# Fitting a nanobody to a DUF3887 domain

How does a binder cover greasy side chains while accommodating the charges beside them? This site on a DUF3887 domain-containing protein from Lachnospiraceae poses that problem, mixing small helical residues and aromatic strand residues with acidic aspartates. All structures and binding outcomes here come from computation, with nothing measured in a lab.

Target: MKKKMIRMMTGMCILAGLLFGCAGSQRLSDNFDEAEVKEAAKNIIVTLNSGEVEALVDEQWNAVMKGAVDSEMLEDQILPIVEELGEFEGFDKEAVTGSKDPDTEQEFAVAVIKAKYEKRKAQFTISFDEDMKVAGFFIK

Starting nanobody: EVQLVESGGGLVQPGRSLTLSCAASGFTISSYVMGWYRQAPGKQRELVAAISNTRTYYADSVKGRFTISRDNAKNSIYLQMNSLRPEDTALYYCAAHRLEGPPPYWGQGTQVTVSS

Structure prediction before any mutation:
């Protein structure tokens, strides 16, 4: 089975595009608490490492994410990537920025968390809506 | 160039039905979570329904009355709206979401007005 991470290299352009596409709101909105966003993102990663994907979907996904990505898809598509990284060793770097949809003016928090695993580091990009539900998830 | 074009809105009486269509160009909808949103005057845009390859989602306020569907061959999604109520009055938008996060691609919207 090919590694999903190699196929996800094209996602780096999408990640850069998200940052540039929302660059006008790079400062985190007052609607979010930076420390809360960081902790929420790290808790999602810890839950993912444990393999408890049903809880992740049921409790943390927003409505759009629930429509797009169920626990079965996480098990089939995301968990194998995480398992190939080996043992989780800790968090390395953590950053939070803001994002804003120019059409709706809806605001998002974007957490970029670098995590160390036995075989390599992985970078998680996790977006939250104003209800602190996950609105986007990406791993490379 | 990505485009989403909605159609099928109009003025209808309470209890009647409408079907909205959204035609996509510049990308293949099968790679996206597609959604219908609505925005009433003075309110924020809210998700009404979403569809992926494997799942559908409905807001509680429309569950049982609205049905989202997808036709990959026509690169289009639809919203069948039954038992329309005055509170369904809104500008309805088609959206294409990606797993990597917001913002989605938006259409221009089609107006639905439910009034006596």

Numbering runs sequentially along each chain, without an antibody scheme. Initially, the binder's CDR2 loop meets target Gly67 and Asp70, while its CDR3 loop reaches target Phe108 and Phe138.

1. Does Pro103→Asp in the binder's CDR3 leave the target bound more firmly than the starting design does? No, less firmly, in the prediction. Proline rests against target Asp101, whereas the variant has no reliable placement. Repulsion between the two aspartates is a plausible cause.

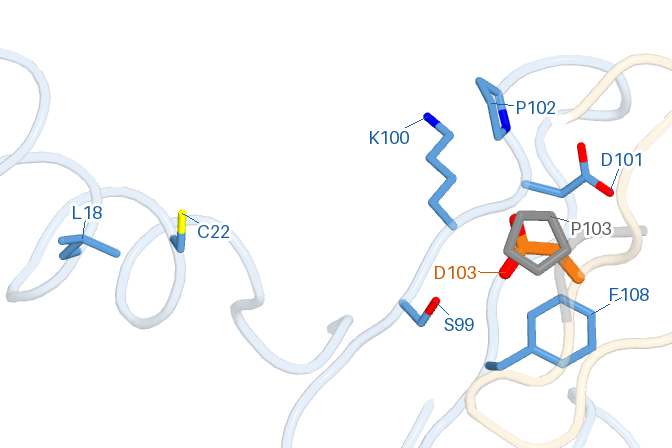
Pro103→Asp near target Asp101 and Phe108, with the old side chain gray, the new one orange and target residues blue. The close-ups each come from a single predicted structure, whose polar contacts are dashed; the text follows the consensus of the predictions, so the two can differ.

2. What do Tyr57→Phe in CDR2 and Leu99→Tyr and Pro102→Glu in CDR3 do to the interaction? They loosen it greatly, as modelled. Originally, Tyr57 meets target Gly67, Leu99 grazes target Gly136 and Phe137, and Pro102 nestles against target Phe108, Ser127 and Ala135. No convincing complex remains. Charge may suit proline's largely nonpolar niche poorly, but no replacement is tested alone.

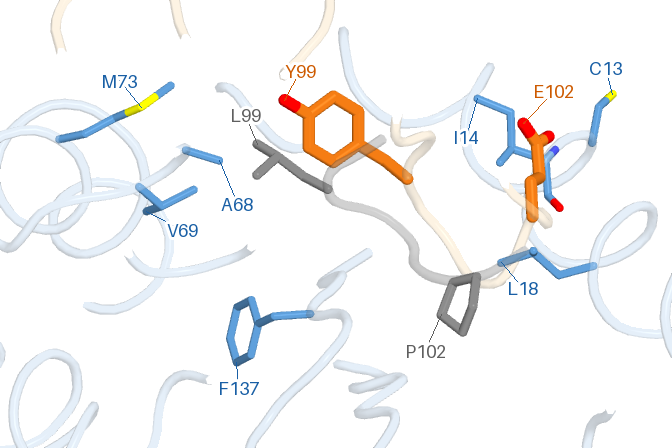
Pro102→Glu and Leu99→Tyr, overlaid on the earlier pose, near target Ala68, Met73 and Phe137.

3. Would you expect Glu100→Pro, Pro103→Thr and Pro104→Thr in CDR3 to loosen the binder's hold? Yes, the predicted hold loosens sharply. Glu100 originally lies against target Phe138, while Pro103 contacts target Asp101 and Pro104 only brushes it. The variant's position is uncertain, and blame cannot be divided among the three.

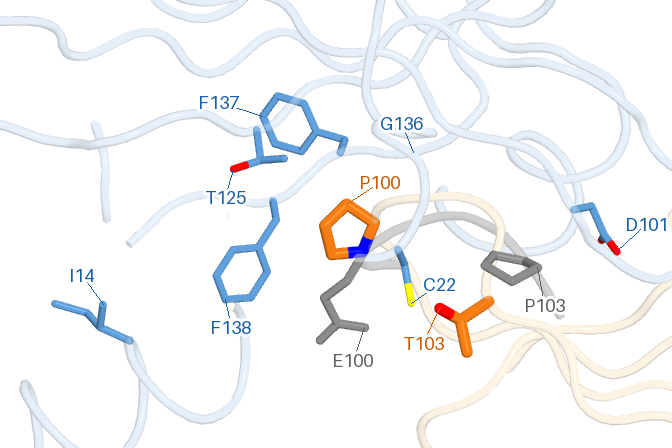
Glu100→Pro and Pro103→Thr near target Asp101 and Phe138.

4. What is the binding outcome of Tyr57→Met, Glu100→Phe and Pro102→Thr? A large computed reduction. The original residues touch target Gly67, Phe138 and the Phe108 patch, respectively, and the variant finds no dependable fit. Disturbing both loops together may remove too much support.

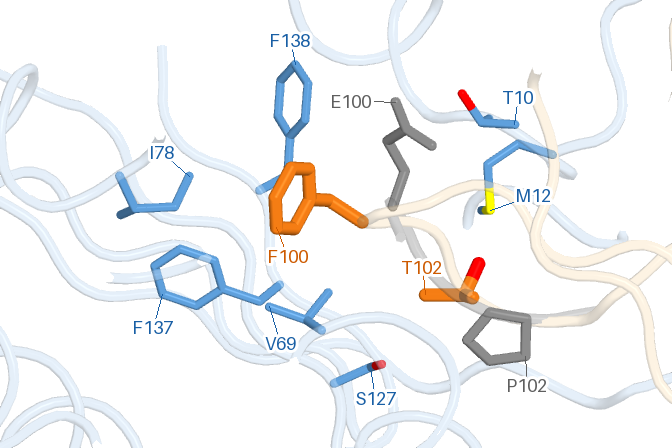
Glu100→Phe and Pro102→Thr near target Ser127, Phe137 and Phe138.

5. Is the target held more firmly after Pro104→Ala alone? No, far less firmly, by prediction. This binder proline only skims target Asp101, so contacts do not explain why the alanine variant lacks a credible pose. Proline's ring restricts the backbone and may keep CDR3 in shape.

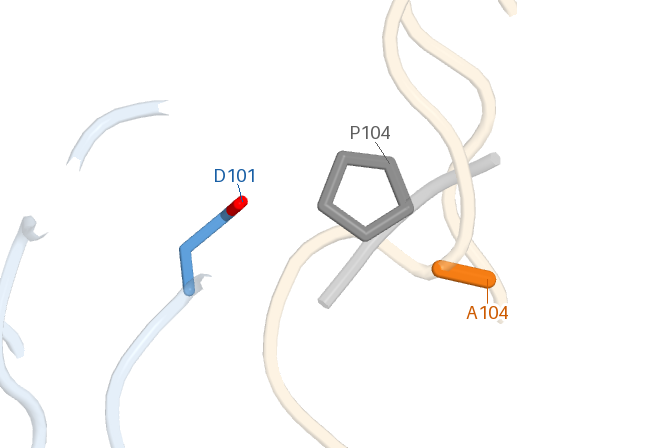
Pro104→Ala beside target Asp101.

6. Can you say what Pro103→Thr alone does to the interaction? It tightens the modelled interaction. Threonine keeps the contact with target Asp101 and adds target Phe108, perhaps because its hydroxyl and methyl groups suit a border between acid and aromatic ring. The binder shifts, bringing Leu99 against target Leu74 and Ile78 and taking Pro102 off target Ala135. This becomes the best design so far.

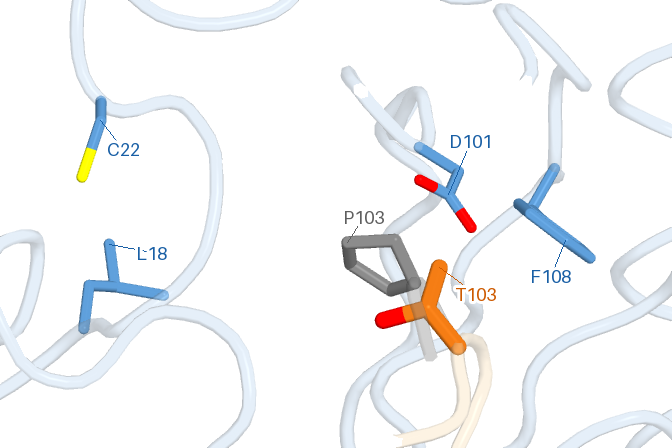
Pro103→Thr beside target Asp101 and Phe108.

7. Would you expect adding Thr54→Val, Arg55→Thr and Tyr57→Phe in CDR2 to loosen the hold? No, the computed hold tightens. Position 54 trades a hydrogen bond to target Asp70 for nonpolar contact with target Met73. Position 55 moves from target Asp70 to Gly67, and position 57 from target Gly67 to Ala63 and Lys66.

As the pose shifts, binder Ser52 gains hydrogen bonds to the backbone of target Gly67, framework Leu47 reaches target Ala63, and Leu99 leaves target Leu74 and Ile78. CDR2 may now sit better against the helix, though no single replacement earns the credit. All three carry forward.

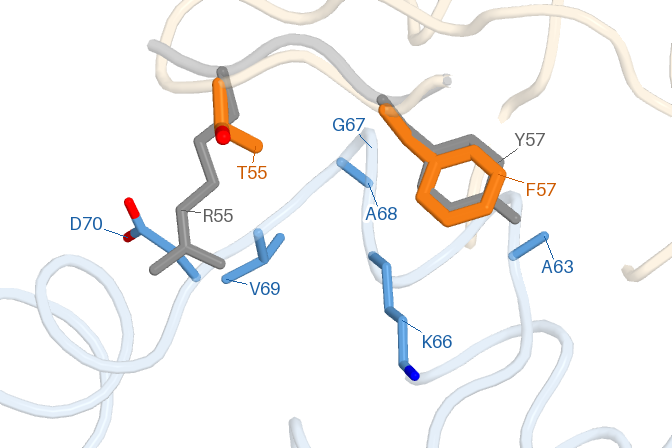
Arg55→Thr and Tyr57→Phe near target Ala63, Lys66, Gly67 and Asp70, with the old binder overlaid on the new pose.

8. How does binding respond to Val54→Tyr, Leu99→Gly and Pro102→Asp? With a predicted reduction against the best design so far. Tyr54 still meets target Met73. Leu99 had contacted target Met65 and Ala68 and shared a backbone hydrogen bond with target Phe137, but glycine makes no lasting contact. Asp102 abandons target Ser99, Phe108, Val110 and Ser127, merely grazing Gly17. The shifted pose adds contact between Thr55 and target Val69, but the lost CDR3 packing probably matters more.

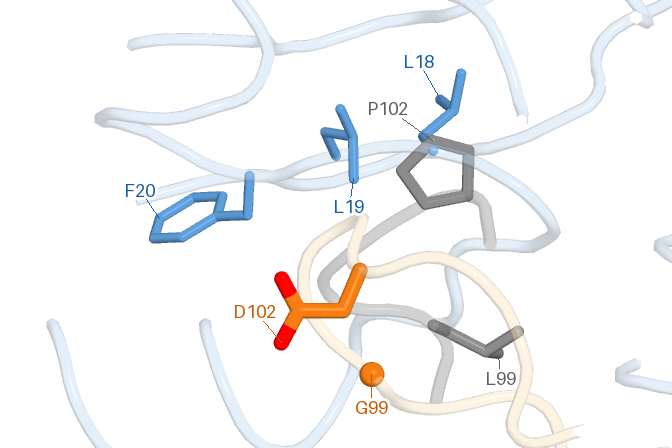
Pro102→Asp and Leu99→Gly near target Leu18, Leu19 and Phe20, with the old binder overlaid on the new pose.

9. Does Glu100→Ile leave the target bound more firmly? No, much less firmly, as computed. Glutamate lies against target Phe138, seemingly a good neighbour for isoleucine, yet the variant cannot be placed with confidence. That contact alone does not explain the loss.

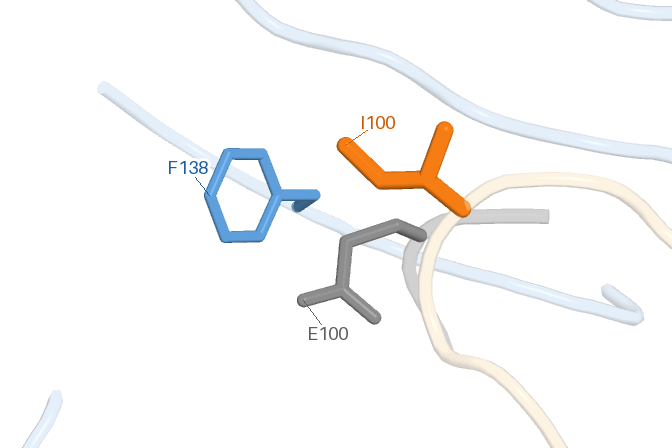
Glu100→Ile, overlaid on the earlier pose, beside target Phe138.

10. What does Gly101→Leu in CDR3 do to the interaction? It tightens it, in the prediction. Glycine lightly touches target Ser127 and leucine has no consistent partner, so contacts offer no explanation. Reduced loop flexibility is one possibility. Leu101 joins the best design so far.

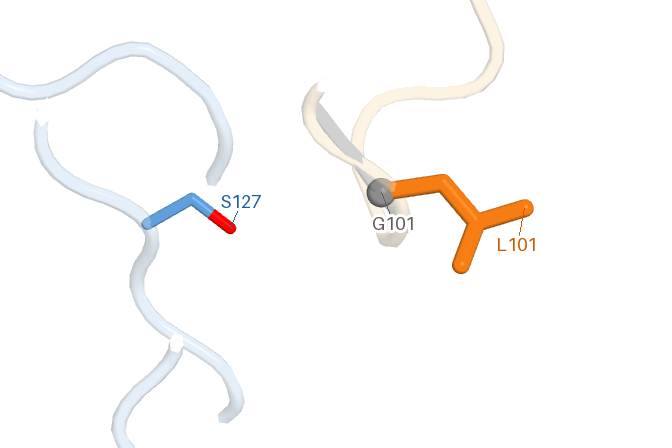
Gly101→Leu near target Ser127.

11. Would you expect Ser52→Gly in CDR2, with His97→Phe and Thr103→Arg in CDR3, to loosen the hold? Yes, the modelled hold loosens greatly. Beforehand, Ser52 hydrogen-bonds to the target backbone at Gly67 and Ala68, His97 meets target Val64, and Thr103 touches target Asp101 and Phe108. Afterward, no trustworthy arrangement emerges, and any of the three could be responsible.

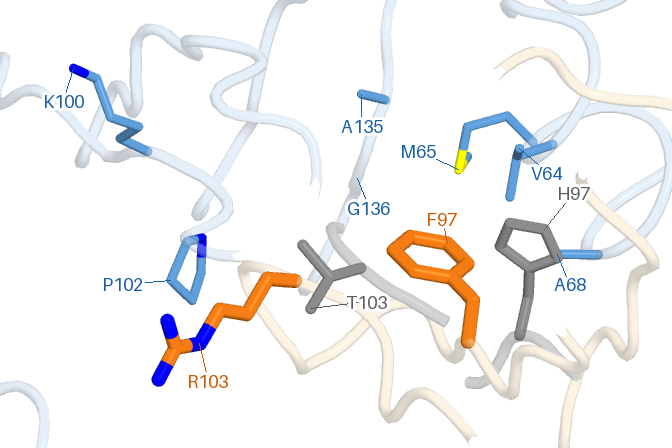
Thr103→Arg and His97→Phe near target Val64, Met65 and Lys100.

12. What is the binding outcome of Thr55→Asp? A steep predicted reduction. Threonine now rests against target Gly67 and Asp70, whereas aspartate puts a second negative charge near the latter. Binder Ser52 also loses its backbone-to-backbone bond with target Gly67 and its contacts with target Ala68. Repulsion may help unseat the loop.

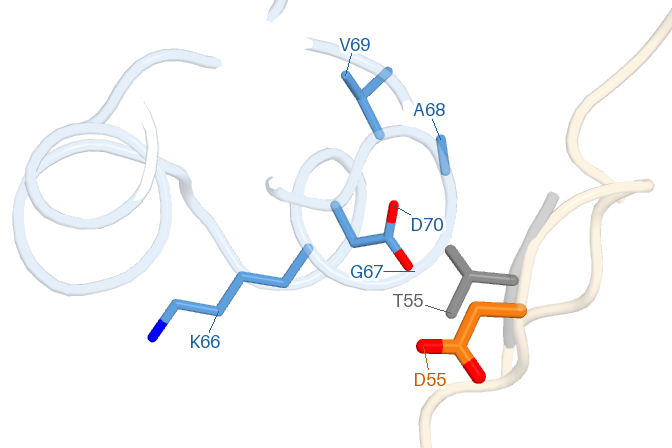
Thr55→Asp near target Gly67 and Asp70.

13. Is the target held more firmly with Ser52→Gly alone? No, far less firmly, as modelled. Serine's hydrogen bonds and packing give way to a faint touch on target Gly67, and Val54 leaves target Met73. Thr55 swaps packing on target Gly67 for a hydrogen bond to its backbone. The serine side chain appears to anchor CDR2.

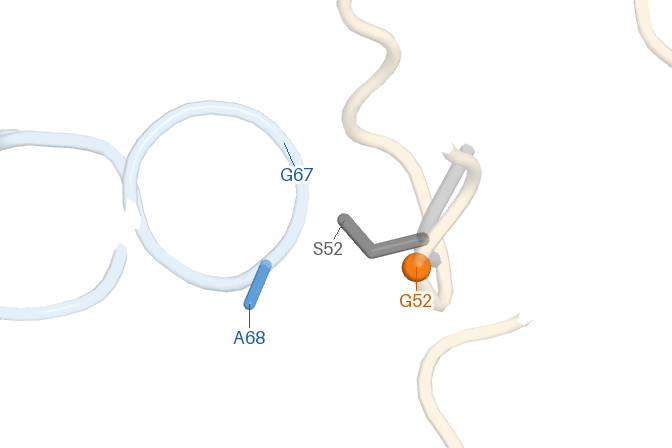
Ser52→Gly beside target Gly67 and Ala68.

14. Can you say what Thr55→Asn does to the interaction? It loosens the computed interaction severely. Asparagine hydrogen-bonds to the backbone of target Lys66 instead of resting against target Gly67 and Asp70, and binder Ser52 loses its backbone-to-backbone bond. Since asparagine is neutral, the shape it shares with aspartate may matter more than charge.

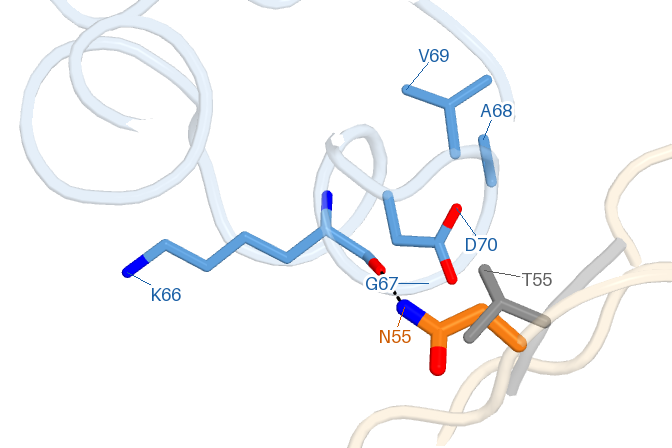
Thr55→Asn near target Lys66, Gly67 and Asp70.

15. Would you expect Ser52→Thr to loosen the hold? Yes, the predicted loosening is large. Threonine still touches target Ala68 but loses serine's hydrogen bonds. Thr55 trades packing for a hydrogen bond at target Gly67, which Phe57 now touches, while Val54 and framework Trp106 lose their packing against target Met73 and Asp101, respectively. The site seems to need a hydroxyl without the extra methyl.

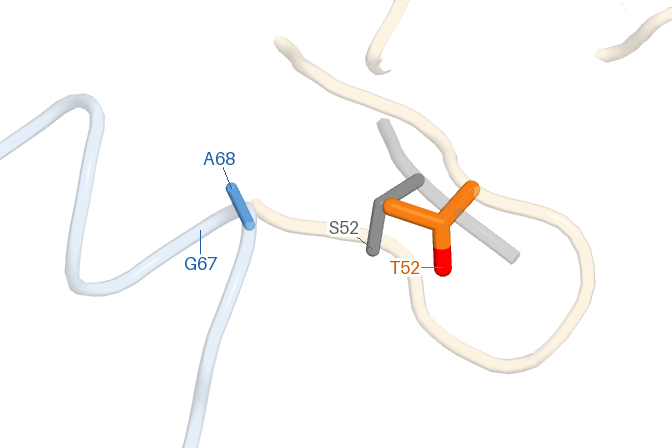
Ser52→Thr beside target Gly67 and Ala68.

The best design overall comes from trial 10 and carries Thr54→Val, Arg55→Thr, Tyr57→Phe, Gly101→Leu and Pro103→Thr. It is predicted to bind far better than the start.

Final nanobody: EVQLVESGGGLVQPGRSLTLSCAASGFTISSYVMGWYRQAPGKQRELVAAISNVTTFYADSVKGRFTISRDNAKNSIYLQMNSLRPEDTALYYCAAHRLELPTPYWGQGTQVTVSS

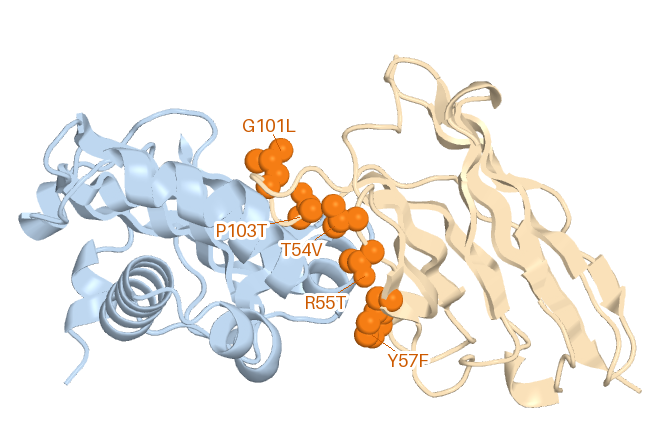
The final complex, with the target pale blue, the binder pale orange and side chains that differ from the start as orange spheres.

What does this target want? In CDR2, the predictions favor Ser52 bonding to the target backbone at Gly67 and Ala68, with compact Thr55 alongside. Nonpolar Val54 and Phe57, favored as a group with Thr55, cover target Met73, Ala63 and Lys66.

In CDR3, they favor nonpolar Leu99 against target Met65 and Ala68, Glu100 against target Phe138, and small, uncharged Pro102 and Thr103 around target Phe108. Leu101 and Pro104 may help through loop shape. Binder Val33, Arg45, Leu47, His97 and Trp106 complete the interface, though none is varied alone.

The predictions discourage acids facing target Asp70 or Asp101, asparagine at binder position 55, isoleucine at 100, alanine at 104, and either shrinking or enlarging Ser52.